Side-chain swaps in a nanobody designed against a Cytobacillus ferredoxin

One glutamate stood out on this putative ferredoxin from Cytobacillus. It sat on a strand in an acidic patch, and the starting nanobody reached it from both CDR1 and CDR2. All structures here were computed, and every verdict on binding came from a prediction about the interface, with nothing measured.

Target: MKYSVCKAEDLQIGQMKAFTVERKSIVVVRSQEGELYALRNVCPHKGPALSEGSLDGTCTANEPGEYNLEKVGEVIKCPWHNWEFDIKTGCSIFDPENVRVKTFDVIEEEGTVFVQV

Starting nanobody: QVQLQESGGGLVQPGGSLRLSCAASGLTSSTFYLGWFRQAPGKEREFVAMIRWSTGRTDYADSVKGRFTISRDNGKNTVYLQMDSLKPEDTAVYYCAASLILSTRYYLESLYSSWGQGTQVTVSS

Predicted starting complex, target first:
Amino acid sequence: MKYSVCKAEDLQIGQMKAFTVERKSIVVVRSQEGELYALRNVCPHKGPALSEGSLDGTCTANEPGEYNLEKVGEVIKCPWHNWEFDIKTGCSIFDPENVRVKTFDVIEEEGTVFVQV
Amino acid sequence: QVQLQESGGGLVQPGGSLRLSCAASGLTSSTFYLGWFRQAPGKEREFVAMIRWSTGRTDYADSVKGRFTISRDNGKNTVYLQMDSLKPEDTAVYYCAASLILSTRYYLESLYSSWGQGTQVTVSS
Repeated sequence: MKYSVCKAEDLQIGQMKAFTVERKSIVVVRSQEGELYALRNVCPHKGPALSEGSLDGTCTANEPGEYNLEKVGEVIKCPWHNWEFDIKTGCSIFDPENVRVKTFDVIEEEGTVFVQV
Repeated sequence: QVQLQESGGGLVQPGGSLRLSCAASGLTSSTFYLGWFRQAPGKEREFVAMIRWSTGRTDYADSVKGRFTISRDNGKNTVYLQMDSLKPEDTAVYYCAASLILSTRYYLESLYSSWGQGTQVTVSS
């Protein structure tokens, strides 16, 4: 079933907001590309709300003394220990085979955002 | 009512190029996808490329990445598909499609409510 959670204008690029849908806390994110993604709003590491963290990129290094920021606006960081999750897949950046957060389908229609639970 | 008209199809040799155009009318907001799908004889219609009109974001089927480029003309409601390095496998009827429903499932033809009549592309030596 799909549930209305907000207006499209309420989620600008780089913003995330939490909603309760069918007794689940779900965080909805608008990526840098303008697409909407939804994840269970609970970090698997000790349970804080992901919406209380940050929406950033992840750092990589190509040379000593350098670093590059990748996936800008596509990595949600847990507020307690900065665990990083890809908003598109729900997978942990550093342990994608073993750690993930459940994702949900999101649609935007006539200026309204819906989450499919 | 949204109406879509494809043009630019034709016969081309392997390795050649074609540019398809899709003129759209009846779109009253900027919040939509325009996309290209194709259907080879005896096959299901498959996703080729899409553009999110409001942002210009694009995506492509893996089979065409690096060879095809979707673009838009903001002054006109027109989308283009530049097809380079064409292969016999690219032979199909190409359809322009529009969706007023935005979803990361934009590769599914069921998301698109408006369709053009198609233009034939034939890649043959």

Numbering runs sequentially along each chain, with no antibody scheme. That glutamate was target E35, which took a hydrogen bond from binder Y33 and salt bridges from R52 and R57. CDR3 lay along the target stretch from D105 to E109. Each mutant was built on the best design so far, the template, and compared with it.

With Y to P at position 106 swapped in, the nanobody ended up a stronger predicted binder and became the template. Neither side chain at this CDR3 position kept steady contact with the target. Nearby, though, binder T104 left target Y37 and gained hydrogen bonds to D105 and the V106 backbone, while binder Y33 lost its bond to E35. Proline restricts the backbone, so it may have helped by shaping the loop.

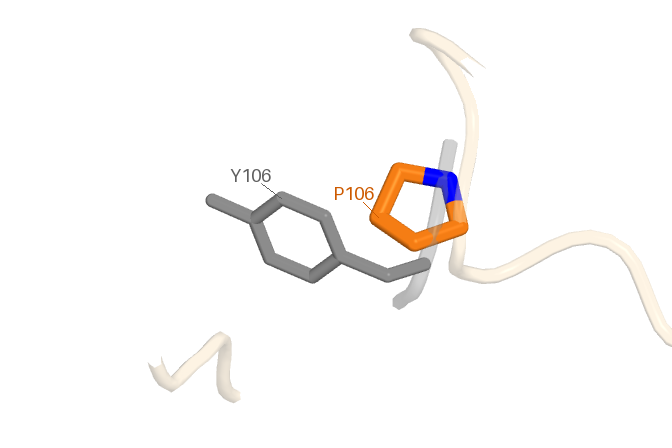
Y to P at position 106, with no target residue near enough to draw; close-ups show old side chains in gray, new ones in orange and target residues in blue. These views use one predicted model apiece and draw its polar contacts as dashes; some don't hold up in repeat predictions, and the text doesn't count them.

The mutant with R to W at position 57 was set against the template, and its predicted binding was far inferior. This CDR2 arginine had only grazed target E35 and Y37, yet tryptophan left no reliable pose. Losing positive charge beside an acidic patch, or adding a bulky ring, could explain that.

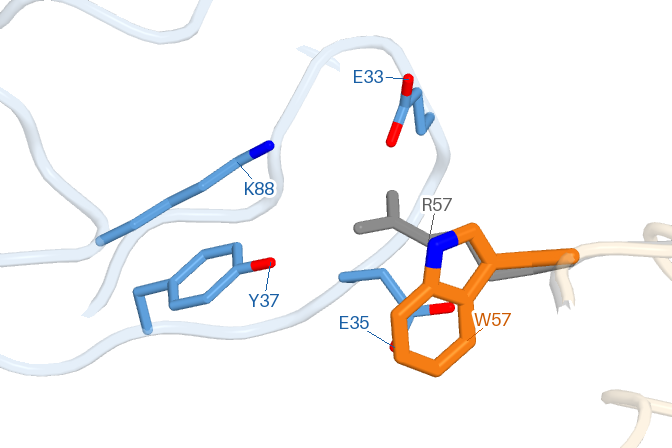
R to W at position 57, overlaid on the earlier pose near target E33, E35, Y37 and K88.

Together, L to D at position 100, T to E at 104 and R to Y at 105 lowered predicted affinity. The binder docked differently, giving up the bonds from T104 and R105 to target D105 and V106. Its D100 formed a salt bridge with target R40, Y105 lay against H45 and K46, and E104 sat near the like-charged D95. The added negative charge probably suited the original site poorly.

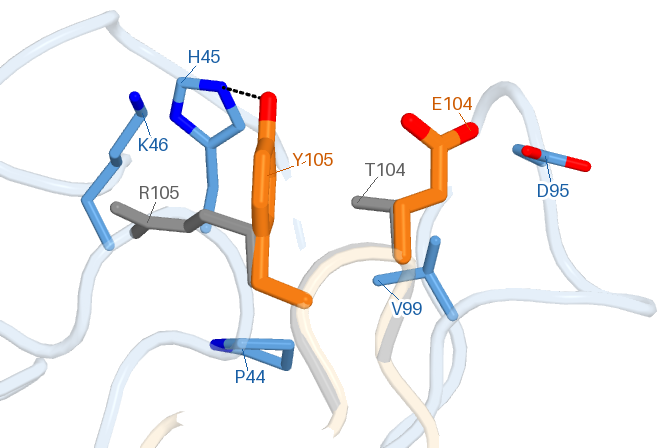
T to E at position 104 and R to Y at 105, with the old binder overlaid on the new pose, near target H45, K46 and D95.

The predicted effect of L to S at position 102 was improved target engagement, and the swap was kept. Serine preserved the backbone hydrogen bond to target E108 but lost leucine's packing there. Binder F32 now rested against E108, and Y33 regained its bond to E35. The smaller side chain may have let CDR1 settle closer.

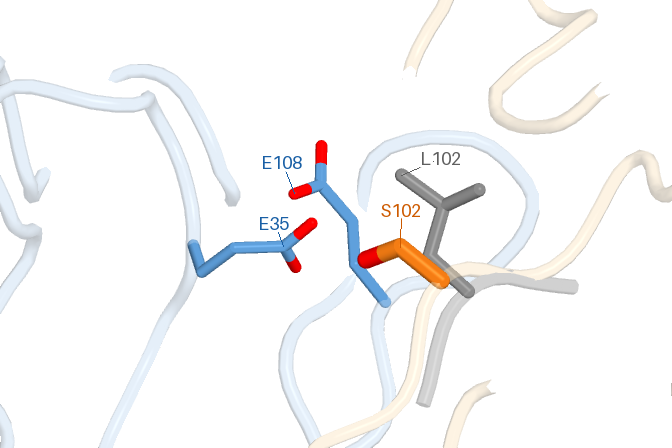
L to S at position 102, beside target E35 and E108.

Swapping in I to V at position 101, S to Y at 102 and S to D at 110 left predicted binding about level, so the template stayed. Valine touched target E109 as isoleucine had, and position 110 stayed off the interface. Tyrosine spread across target E35, L36 and V106 through E108, hydrogen bonding to E35 and the L36 backbone. Those gains may have been offset as binder Y33 lost E35 and R52 lost its bond to the G34 backbone.

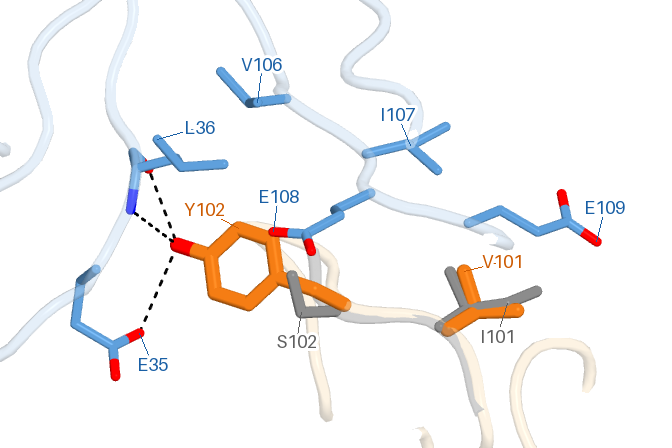
S to Y at position 102 and I to V at 101, with target E35, L36 and V106 through E109.

The mutant with F to W at position 32, I to V at 101 and S to Y at 102 had superior predicted binding and became the template. Y102 again lay across target E35, L36, V106 and E108 and bonded to the L36 backbone. W32 only brushed target G34 and E108, while binder R52 gained a bond to the E33 backbone and Y33 let go of E35. Relative to the previous mutant, this one both gained W32 and retained S110, so either could account for the difference.

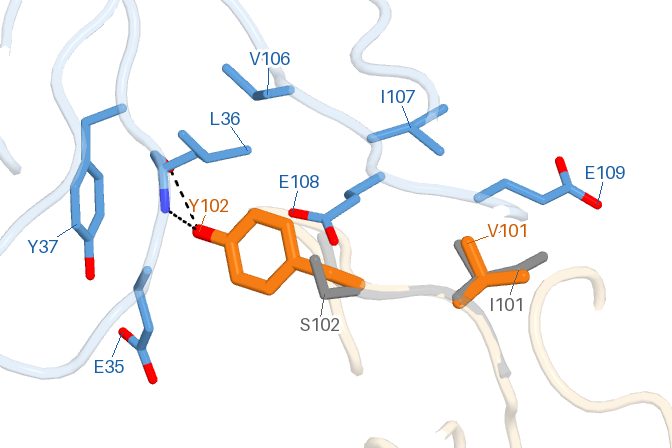
S to Y at position 102 and I to V at 101, with target E35 through Y37 and V106 through E109.

Combining R to T at position 52, Y to F at 102 and S to T at 103 sharply lowered predicted affinity, leaving no dependable pose. Threonine could not reproduce R52's salt bridge to target E35, and phenylalanine lacked the hydroxyl suited to bonding with the L36 backbone. Either loss might have mattered. Binder S103 had made little contact.

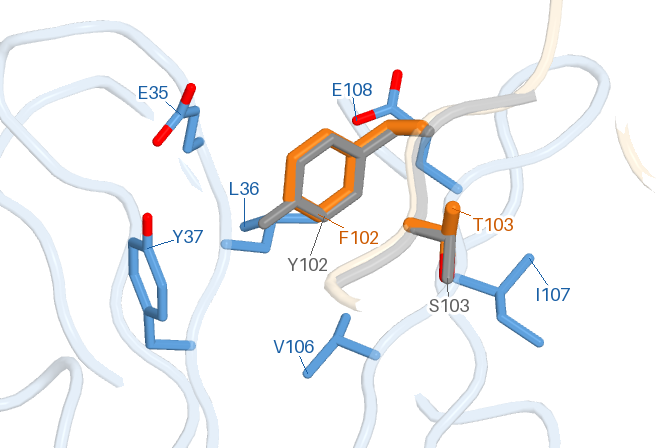
Y to F at position 102 and S to T at 103, near target L36, V106 and E108.

With V to R at position 101, Y to N at 102 and T to H at 104, predicted engagement was greatly reduced. No convincing pose emerged. The swaps replaced valine's contact with target E109, the broad tyrosine ring and the small threonine bonded to D105 and V106, so no single one could be blamed.

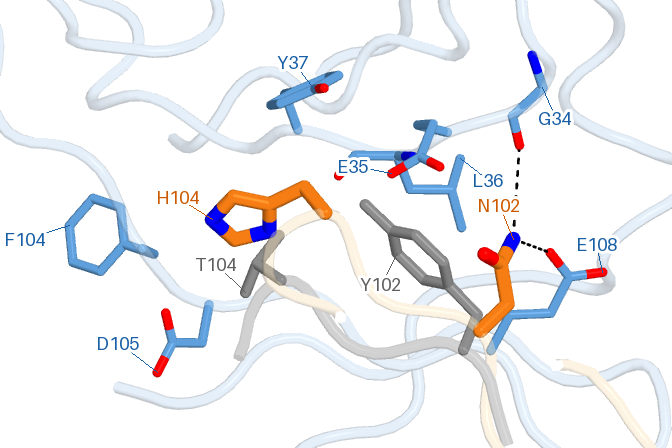
Y to N at position 102 and T to H at 104, near target L36, D105 and E108.

Swapping in R to W at position 57, Y to V at 102 and S to I at 103 gave a much weaker predicted binder, with no settled pose. R57 had been forming a salt bridge with target E35, and tryptophan there had already fared badly alone. Valine was also probably too short to cover tyrosine's surface.

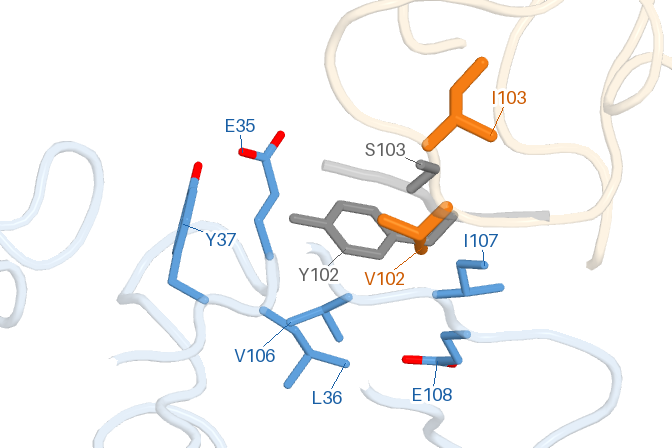
Y to V at position 102 and S to I at 103, overlaid on the earlier pose near target L36, V106 and I107.

The mutant with R to I at position 52, S to Q at 103 and T to G at 104 was far inferior in predicted binding and could not be placed reliably. Isoleucine removed a positive partner for target E35. Glycine could in principle keep backbone bonds to V106, but it lacked threonine's hydroxyl and may have loosened the loop.

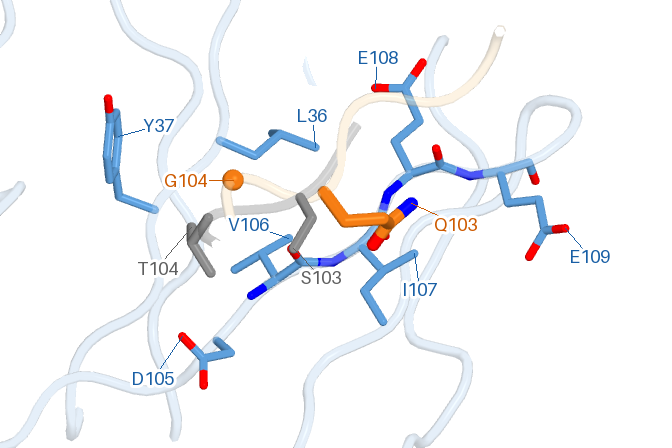
T to G at position 104 and S to Q at 103, overlaid on the earlier pose near target D105, V106 and I107.

Together, V to N at position 101, S to M at 103 and R to Y at 105 cut predicted affinity heavily. The pose was again uncertain. Tyrosine could not replace R105's salt bridge to target D105, though the polar residue beside E109 or the longer one beside V106 and I107 might also have contributed.

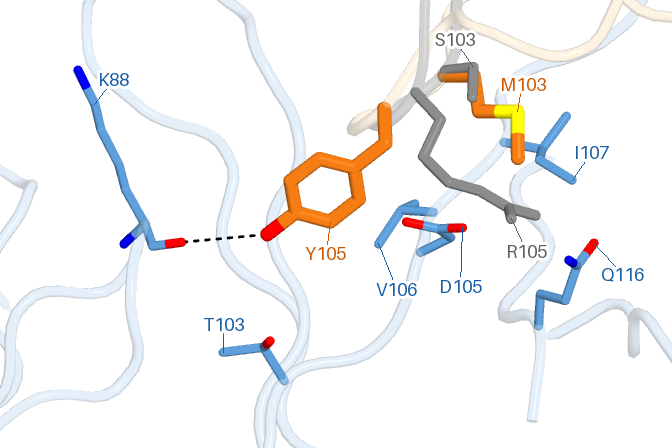
R to Y at position 105 and S to M at 103, near target D105, V106 and I107.

The predicted effect of R to S at position 105 alone was reduced engagement. Serine still hydrogen bonded to target D105, but the salt bridge and packing were gone. A neutral hydroxyl was apparently only a partial substitute for a long, charged side chain.

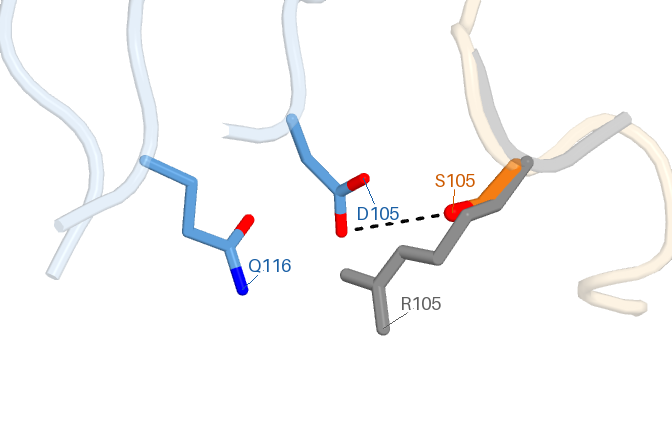
R to S at position 105, near target D105 and Q116.

With Y to S at position 102 swapped in, the nanobody ended up a far weaker predicted binder, without a trustworthy pose. It lost the ring that had covered target E35, L36, V106 and E108. Serine had done well here alongside F32 and I101, so its value seemingly depended on the neighbors, now W32 and V101.

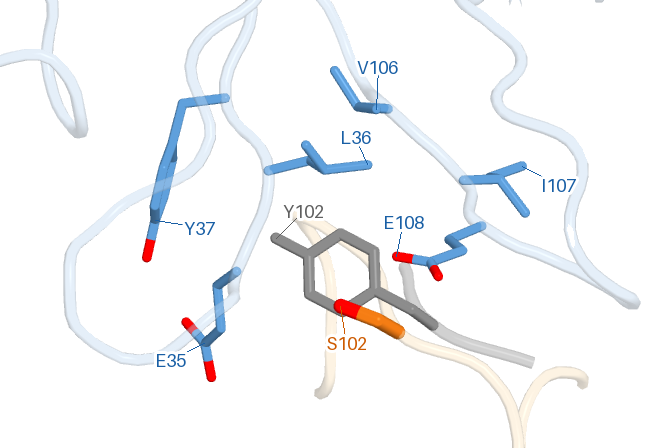
Y to S at position 102, near target E35, L36, V106 and E108.

The mutant with S to R at position 54, L to K at 100 and L to I at 111 showed superior predicted binding and became the template. Binder R54 and I111 made no steady contact, and K100 skimmed target E108 as leucine had. R57 gained a salt bridge to target E33, although it also neared the like-charged K88, and R52 lost its E33 backbone bond. Extra positive charge facing an acidic site may have helped, but no swap was isolated.

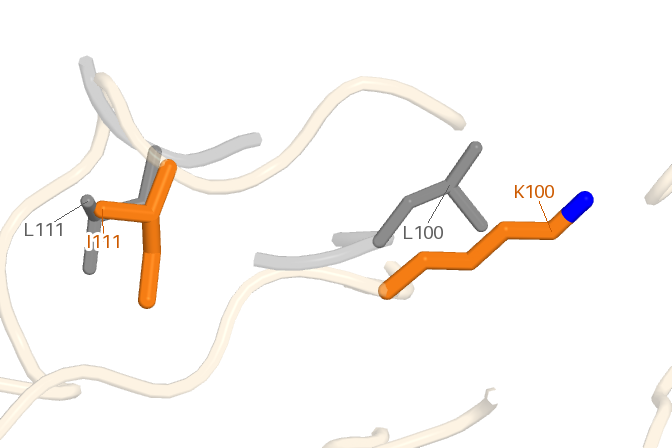
L to K at position 100 and L to I at 111, with no target residue near enough to draw.

On its own, T to E at position 104 lowered predicted affinity drastically and left no credible pose. Threonine had nestled against target Y37 and V106 while hydrogen bonding to D105. Glutamate probably crowded that spot and repelled the aspartate.

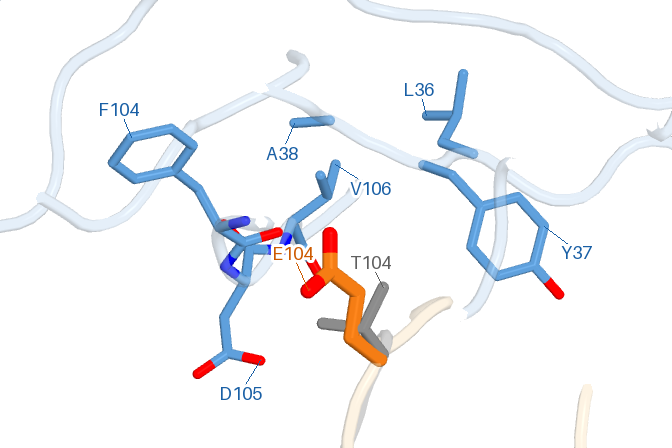
T to E at position 104, overlaid on the earlier pose near target Y37, D105 and V106.

With Y to L at position 102, predicted engagement was greatly reduced, and the pose became unreliable. Leucine offered neither the flat ring nor a side-chain bond to the target's L36 backbone. The starting design had tolerated it, again suggesting that context mattered.

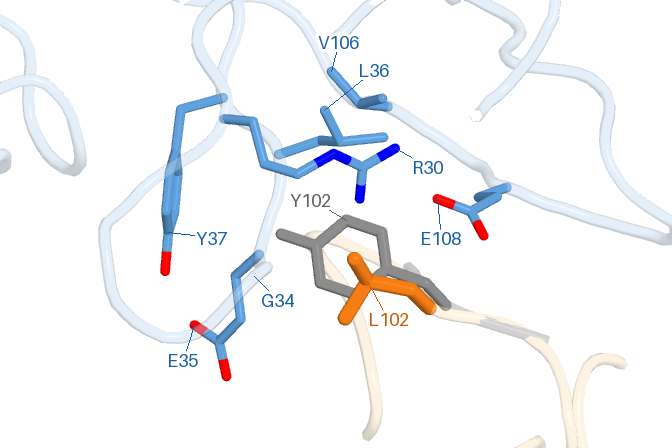
Y to L at position 102, overlaid on the earlier pose near target E35, L36 and E108.

Swapping in W to N at position 32 gave a much weaker predicted binder. Tryptophan had only lightly touched target G34, E35 and E108, and asparagine made no steady contact. Those contacts hardly explain the drop. Binder Y102 also lost its packing on target V106, so the large ring may have been bracing CDR3.

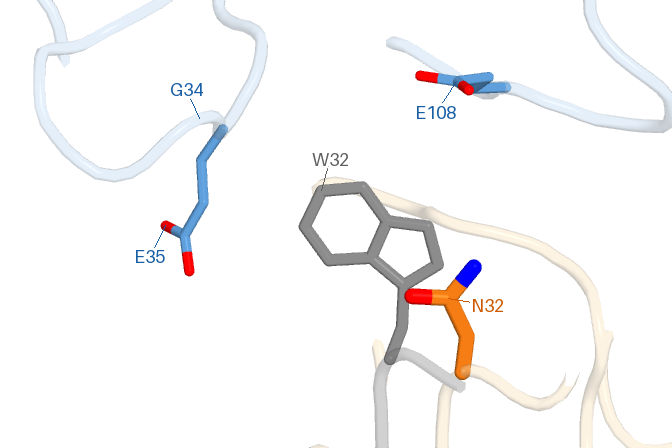
W to N at position 32, near target G34, E35 and E108.

The mutant with T to Y at position 55, V to Y at 101 and R to K at 105 was far inferior in predicted binding, with no secure pose. Large rings replaced compact residues resting on target E33 and E109, which could have caused crowding. Lysine kept the charge facing D105, but its own effect could not be separated out.

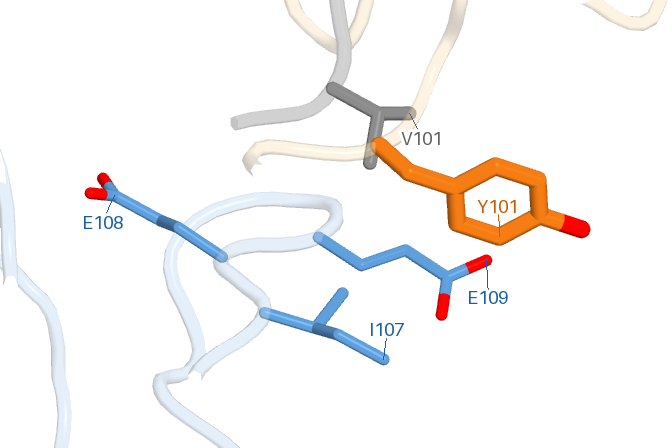
V to Y at position 101, near target I107, E108 and E109.

The overall best was the template carrying W32, R54, K100, V101, Y102, P106 and I111. Its modelled interface was confident, and its predicted binding was far better than the starting design's.

Final nanobody: QVQLQESGGGLVQPGGSLRLSCAASGLTSSTWYLGWFRQAPGKEREFVAMIRWRTGRTDYADSVKGRFTISRDNGKNTVYLQMDSLKPEDTAVYYCAASKVYSTRPYLESIYSSWGQGTQVTVSS

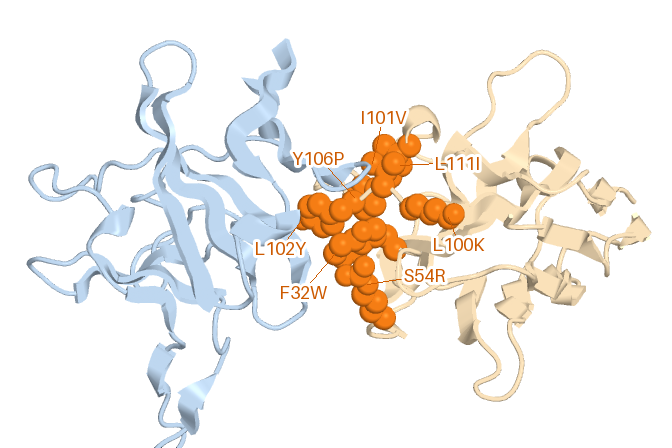
The final complex, with the target pale blue, the binder pale orange and side chains that differ from the start as orange spheres.

For this target, the predictions favored a CDR3 hydrogen bonded backbone to backbone with target V106 and E108, flanked by positive charge. That meant arginines at binder positions 52 and 57 facing target E35 and E33, and another at 105 facing D105. They favored tyrosine at 102 with tryptophan at 32, a small hydroxyl-bearing threonine at 104, and proline at 106 away from the interface. Compact residues at 55 and 101 fitted against target E33 and E109, though neither position was tested alone. They argued against removing those arginines, putting an acid at 104, or shrinking either aromatic once the pair was in place.